The target is the PDZ domain of the probable periplasmic serine endoprotease DegP-like from Chlamydia pneumoniae.

Target sequence: EDGMSALQRVGIRVQNLTPETAKKLGIAPETKGILIISVEPGSVAASSGIAPGQLILAVNRQKVSSIEDLNRTLKDSNNENILLMVSQG

Starting nanobody sequence: QGQLVESGGGLVQPGGSLRLSCADAGDTKGNDIKAWYRQAPGKERELVARITAFGNTHYADFVKGRFTISRDNAKSTLYLQMNSLKPEDTAMYYCARIYLFQGSNVEIYWGQGTRVTVSA

All structures and effects described here come from computation, not from experiment.

Does N56G/S104G do anything to binding at all? Not really, it is predicted to be neutral. The binder's Asn56 only brushes the target, so it has little to lose. In CDR3, Gly104 gives up serine's packing on target Thr18 but keeps the hydrogen bonds to Gln15 and Thr21, which need only its backbone. Binder Phe101 also loses a backbone bond to target Gln15. The starting sequence remains the working design.

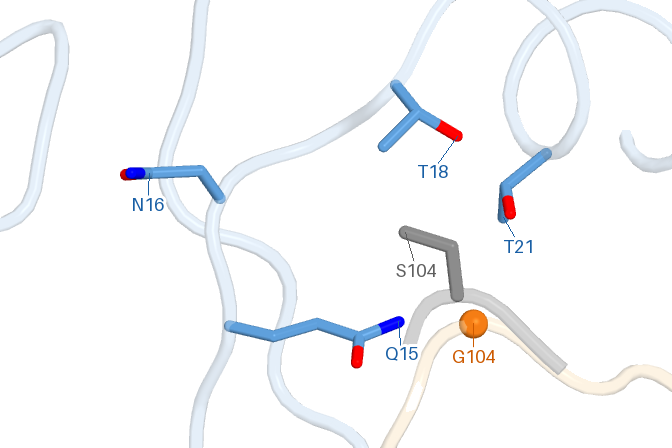
S104G beside target Gln15, Thr18 and Thr21, with the old side chain in gray, the new one in orange and target residues in blue. Here and below, any dashes link polar atoms that lie close in one sampled model; the text goes by what most predictions agree on, which may be fewer bonds.

Is binding preserved, improved or reduced following L100D? Sharply reduced, according to the prediction. The binder's Leu100, in CDR3, rests on a hydrophobic patch made of target Leu25, Leu35 and Ile37. With aspartate there, the nanobody can no longer be placed reliably on the target. Burying a charge among greasy side chains is costly, which is the likely reason.

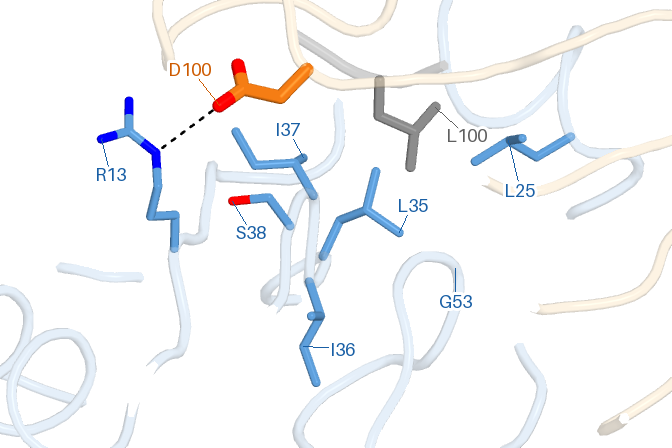
L100D with target Leu25, Leu35, Ile37 and their neighbors.

Judge the T52N variant: does binding drop? No, predicted binding climbs. This CDR2 position lies against target Ala51 as either threonine or asparagine, and the only other change is that binder Ser104 stops packing on target Thr18. The contacts don't explain the gain, but T52N joins the working design.

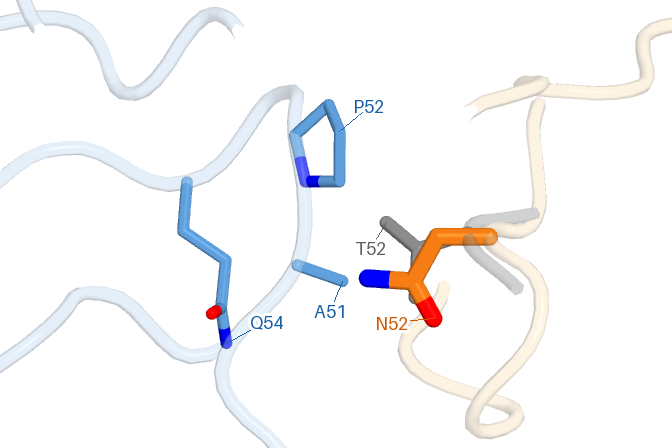
T52N with target Ala51, Pro52 and Gln54.

Is F54Q worth pursuing for binding? Not here, as it is predicted to bind worse. In the working design, the CDR2 residue Phe54 spans target Ala46, Gly49 and Ala51. Glutamine keeps the last two but lets go of Ala46, and losing that contact with nothing in return may be the cost. Phe54 stays.

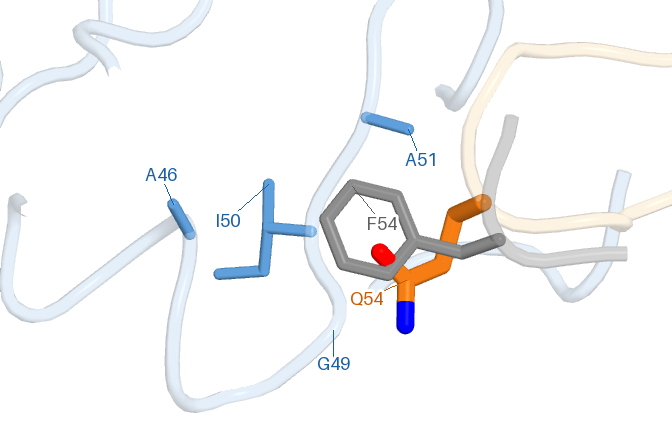
F54Q with target Ala46, Gly49 and Ala51.

If R50T went into the binder, would the complex be more or less stable? Far less stable, as modelled. Arg50, in the binder's CDR2, both packs against target Leu25 and donates a hydrogen bond to its backbone. Threonine is probably too short to do either job, and no convincing bound arrangement emerges for the variant.

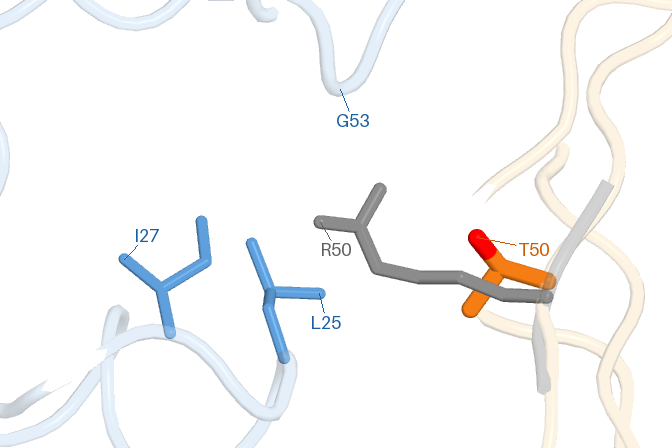
R50T with target Leu25, Ile27 and Gly53.

Would you expect G30Y/R50D/L100N to help the binder engage the target? No, it is expected to hinder engagement severely, leaving no dependable model of the complex. Gly30 in CDR1 only grazes target Pro52, but binder Arg50 and Leu100 both hold target Leu25, and Leu100 also covers target Leu35, Ile37 and Pro52. Those two positions are the natural suspects, since each has proved sensitive alone, though the three effects can't be separated.

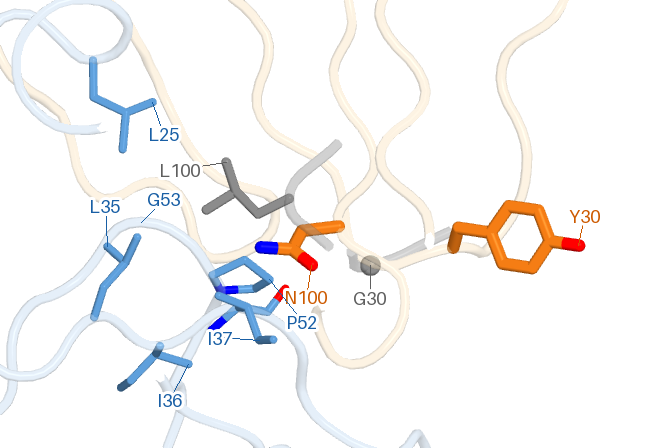
L100N and G30Y laid onto the earlier design's pose, with target Leu25, Leu35, Ile37 and Pro52.

Does R50K/N56T/L100F do anything to binding? Yes, it greatly weakens predicted binding, and the nanobody's placement becomes uncertain. Each substitution keeps its chemical class, but lysine lacks arginine's branched hydrogen-bonding tip, and phenylalanine is bulkier than leucine. Binder Asn56, which in the working design bonds to target Gln54, is replaced too. Shape seems to matter at one or more of these sites.

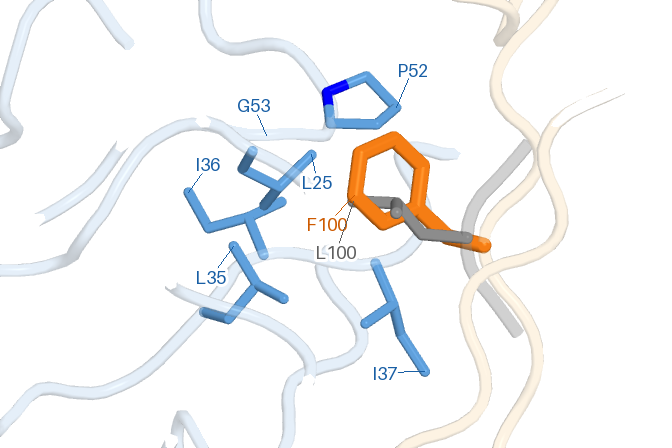
L100F with target Leu25, Leu35, Ile37 and Pro52.

Is binding preserved, improved or reduced after I33L/Q102L? The model says reduced. In CDR1, Ile33 packs against target Pro52, while leucine only skims it, and binder Asn31 loses its contact with that proline as well. In CDR3, Leu102 sits on target Ile37 just as glutamine does. Binder Ser104 gains contacts with target Thr18 and Thr21, but evidently not enough to compensate. Which substitution is responsible is unclear, and the pair is set aside.

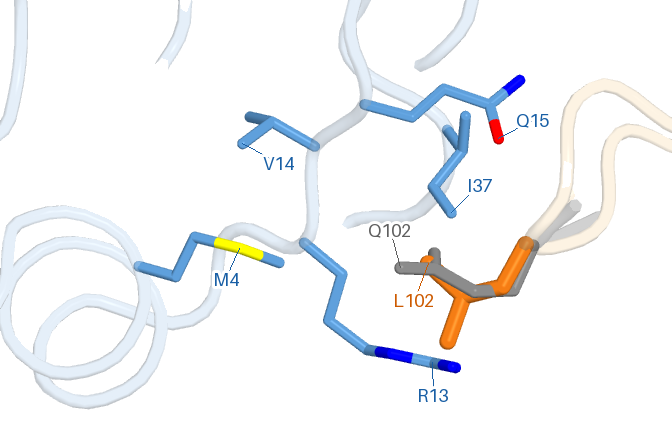
Q102L with target Arg13, Gln15 and Ile37.

Take N31D/R50H: does binding drop? Yes, predicted binding drops steeply, with no trustworthy pose left to inspect. The binder's Asn31 normally touches target Ser38 and Pro52 and bonds to the backbone of Val39. Aspartate trades its amide for a charge, while histidine lacks the reach of Arg50. Either could hurt, although the result resembles the other replacements of that arginine.

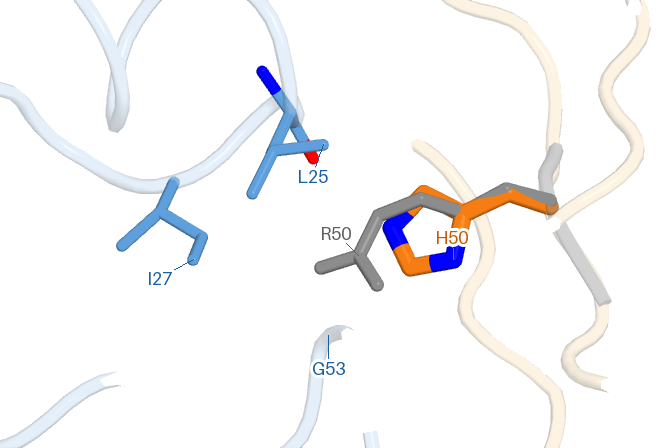
R50H laid onto the earlier design's pose, with target Leu25, Ile27 and Gly53.

Is N31F/F101Q worth pursuing? No, it is computed to bind worse. The binder's Phe31 spreads across target Val39, Pro41, Ala46 and Pro52, but gives up asparagine's hydrogen bond to Val39 and its contact with Ser38. Binder position 101 stays at the fringe either way. Even with new hydrogen bonds from binder Arg50 and Ser104, the wider packing does not add up to a better design.

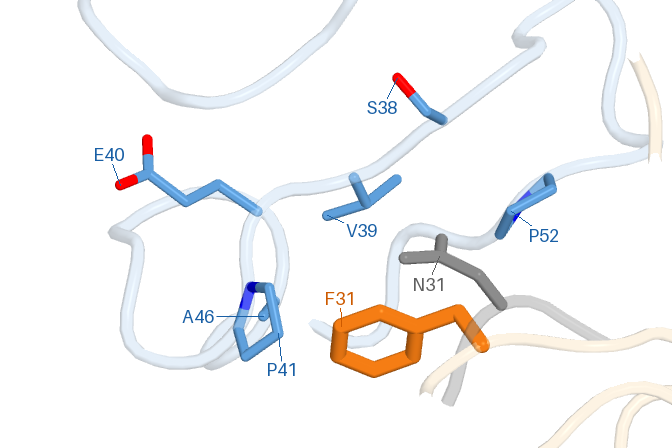
N31F with target Ser38, Val39, Pro41, Ala46 and Pro52.

Would T57Y/L100M/Q102F make the complex more or less stable? Much less stable, the prediction says. Binder position 57, in CDR2, remains peripheral. Met100 keeps target Leu35, Ile37 and Pro52 but loses Leu25, while Phe102 adds target Arg13 to its contact with Ile37. Hydrogen bonds appear elsewhere, yet binder Phe54 lifts off target Ala46 and Gly49. The lost packing plausibly outweighs the gains, though no single substitution can be blamed.

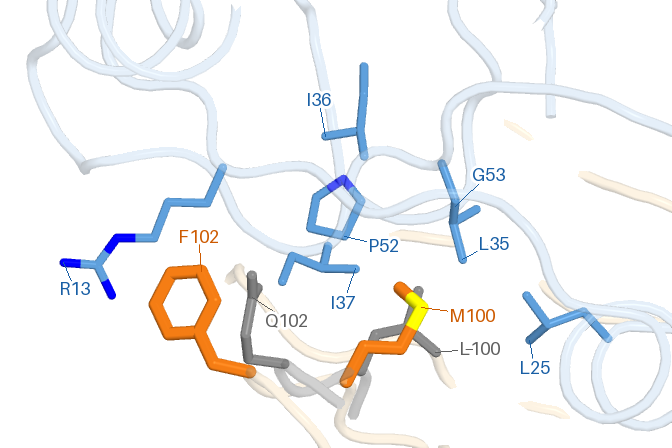
L100M and Q102F with target Arg13, Leu25, Leu35, Ile37 and Pro52.

Should N56T/L100W help the binder engage the target? No, it is predicted to hinder it. Binder position 56 swaps a hydrogen bond with target Gln54 for packing on Gln88. Trp100 still covers the hydrophobic patch and bonds to target Gln15, but leaves Pro52. Nearby, binder Gln102 loses target Ile37 and binder Gly103 loses its bond to Gln15, suggesting that the large ring unsettles CDR3. Binder Phe54 also slips off target Ala46.

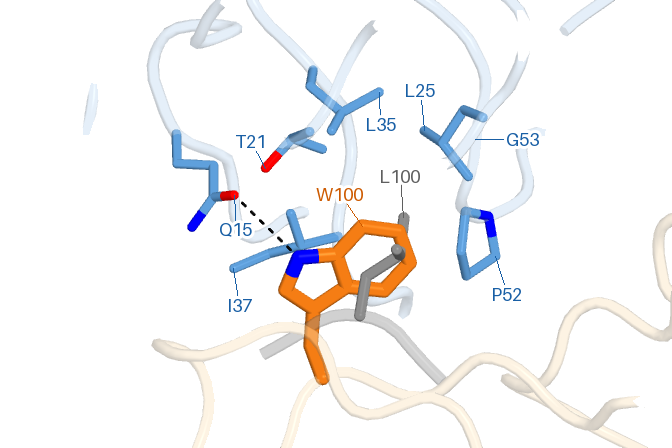
L100W with target Gln15, Leu25, Leu35, Ile37 and Pro52.

Does G30N/I33L/N56G change binding at all? Yes, it strengthens predicted binding, and all three substitutions enter the working design. The contacts hardly explain why. On the binder, Asn30 has no steady partner, Leu33 loosens from target Pro52, and Gly56 gives up the bond to target Gln54. Binder Asn31 and Leu100 lose some packing too. The visible gain is a hydrogen bond from binder Arg50 to the backbone of target Gly89.

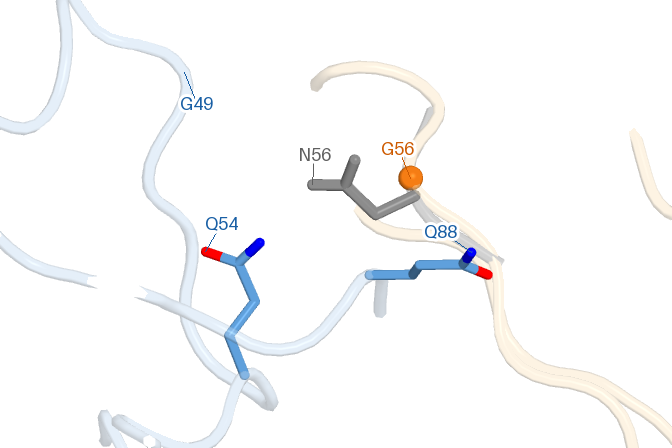
N56G with target Gly49, Gln54 and Gln88.

Is binding preserved, improved or reduced following F54Q/V106P? Improved in the model, so both are kept. This time the binder's Gln54 reaches target Ala46 with a hydrogen bond to its backbone, while still lying on Gly49 and Ala51. In CDR3, Pro106 keeps valine's contacts with target Thr21 and Lys24. Binder Asn52 gains a bond to target Gly89 and binder Gln102 settles on target Ile37, though Ser104 loses its bond to target Gln15. Since F54Q alone was unfavorable earlier, the difference may come from the proline or from the changed background.

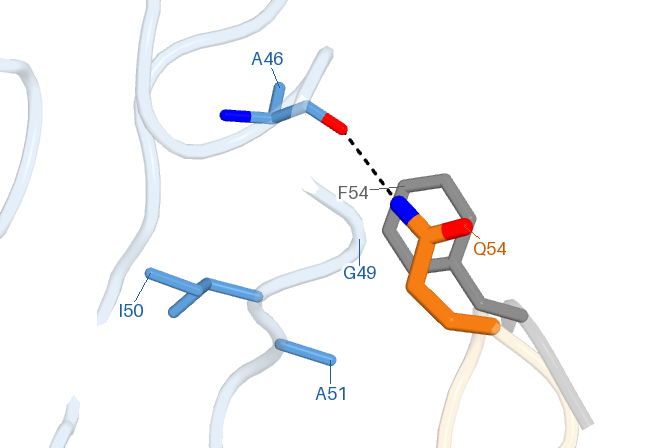
F54Q with target Ala46, Gly49, Ile50 and Ala51.

Judge H58A: does binding drop? No, it is predicted to hold steady. The CDR2 residue His58 bonds to the backbone of target Gly26, whereas alanine makes only glancing contact with target Gly89. Binder Asn52 also loses its bond to Gly89. These bonds appear to add little, perhaps because water can stand in for them. The working design keeps His58.

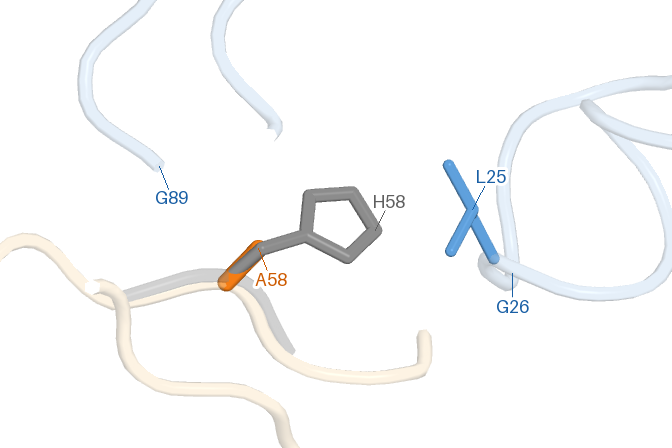
H58A with target Leu25, Gly26 and Gly89.

Is D32T/K34I/F101I worth pursuing for binding? Yes, it is predicted to bind better and becomes the working design. None of the new residues grips the target: in CDR1, Thr32 just brushes target Pro52 and Ile34 has no lasting contact, while Ile101 loses a backbone bond to target Gln15. The benefit may be indirect. Binder Asn30 now pairs backbone to backbone with target Val39 and packs on Pro41, and binder Leu33 meets target Gly53, although Arg50 loses a bond to that glycine.

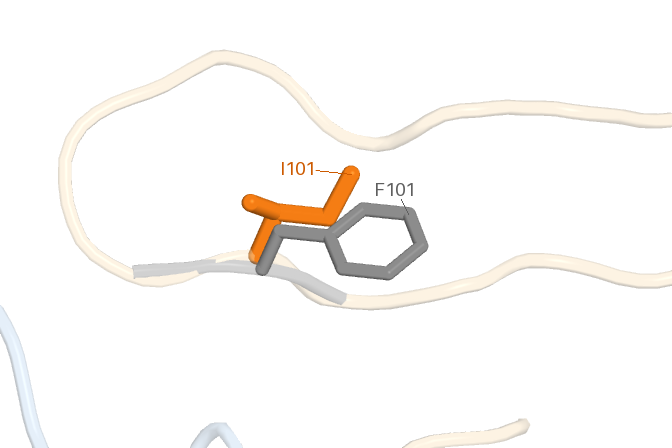
F101I, with no target residue close enough to be drawn.

If A53N/S104G went into the binder, would the complex be more or less stable? More stable, as computed, and both are carried forward. In CDR2, Asn53 comes lightly up against target Ala51 and Pro52, where alanine has no steady contact. Gly104 makes a backbone hydrogen bond to target Gln15, which serine by this stage only grazes, and binder Arg50 recovers its bond to target Gly53. Glycine's flexibility may help in this version of the loop, but S104G was also part of a neutral pair, so the credit is uncertain.

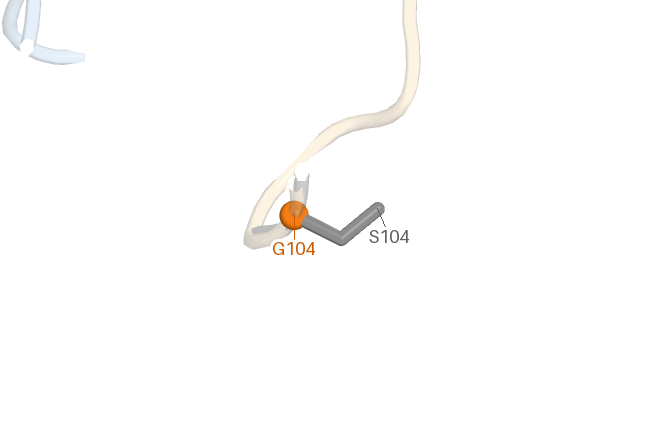
S104G, with no target residue near enough to be shown.

This variant is the best design overall, with a confidently modelled interface and far better predicted binding than the start. It carries G30N/D32T/I33L/K34I/T52N/A53N/F54Q/N56G/F101I/S104G/V106P.

Final sequence: QGQLVESGGGLVQPGGSLRLSCADAGDTKNNTLIAWYRQAPGKERELVARINNQGGTHYADFVKGRFTISRDNAKSTLYLQMNSLKPEDTAMYYCARIYLIQGGNPEIYWGQGTRVTVSA

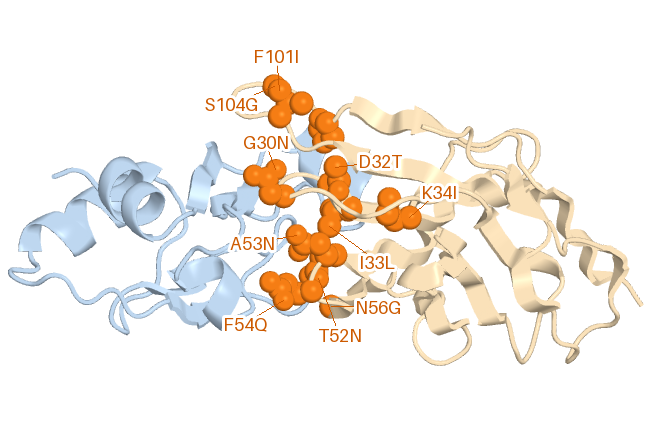
The final complex, with the target in pale blue, the binder in pale orange and side chains that differ from the start as orange spheres.

So what does this target want? Above all, the predictions favor holding target Leu25 with two binder residues. Arg50 supplies a long side chain that bonds to the backbones of target Leu25 and Gly53, and Leu100 supplies a medium-sized, branched hydrophobe for target Leu25, Ile37 and Pro52. Every variant that replaces either fares worse, although only R50T and L100D are tested alone. Binder Leu47 and Ile98 pack on the same target leucine.

Around that center, the favored design relies on hydrogen bonds involving backbone. The binder's CDR3 backbone at 101, 103 and 104 meets target Gln15, with glycine at the last two, and its CDR1 backbone at 30 pairs with target Val39. Amide side chains at binder 52 and 54 lie on target Ala51 and reach the backbones of Gly89 and Ala46, though glutamine at 54 is favored only in combination. At the edge, binder Pro106 packs on target Thr21 and Lys24, while framework Tyr37 bonds to the backbone of target Lys24 and framework Glu44 forms a salt bridge with target Lys23.

The predictions argue against shortening binder Arg50 or putting a charge at 100, and more tentatively against other shapes at 100 or an aromatic ring at 31. Binder positions 56 and 58 tolerate small residues. Extra contacts alone are a poor guide, since several variants gain them and are still predicted to bind worse.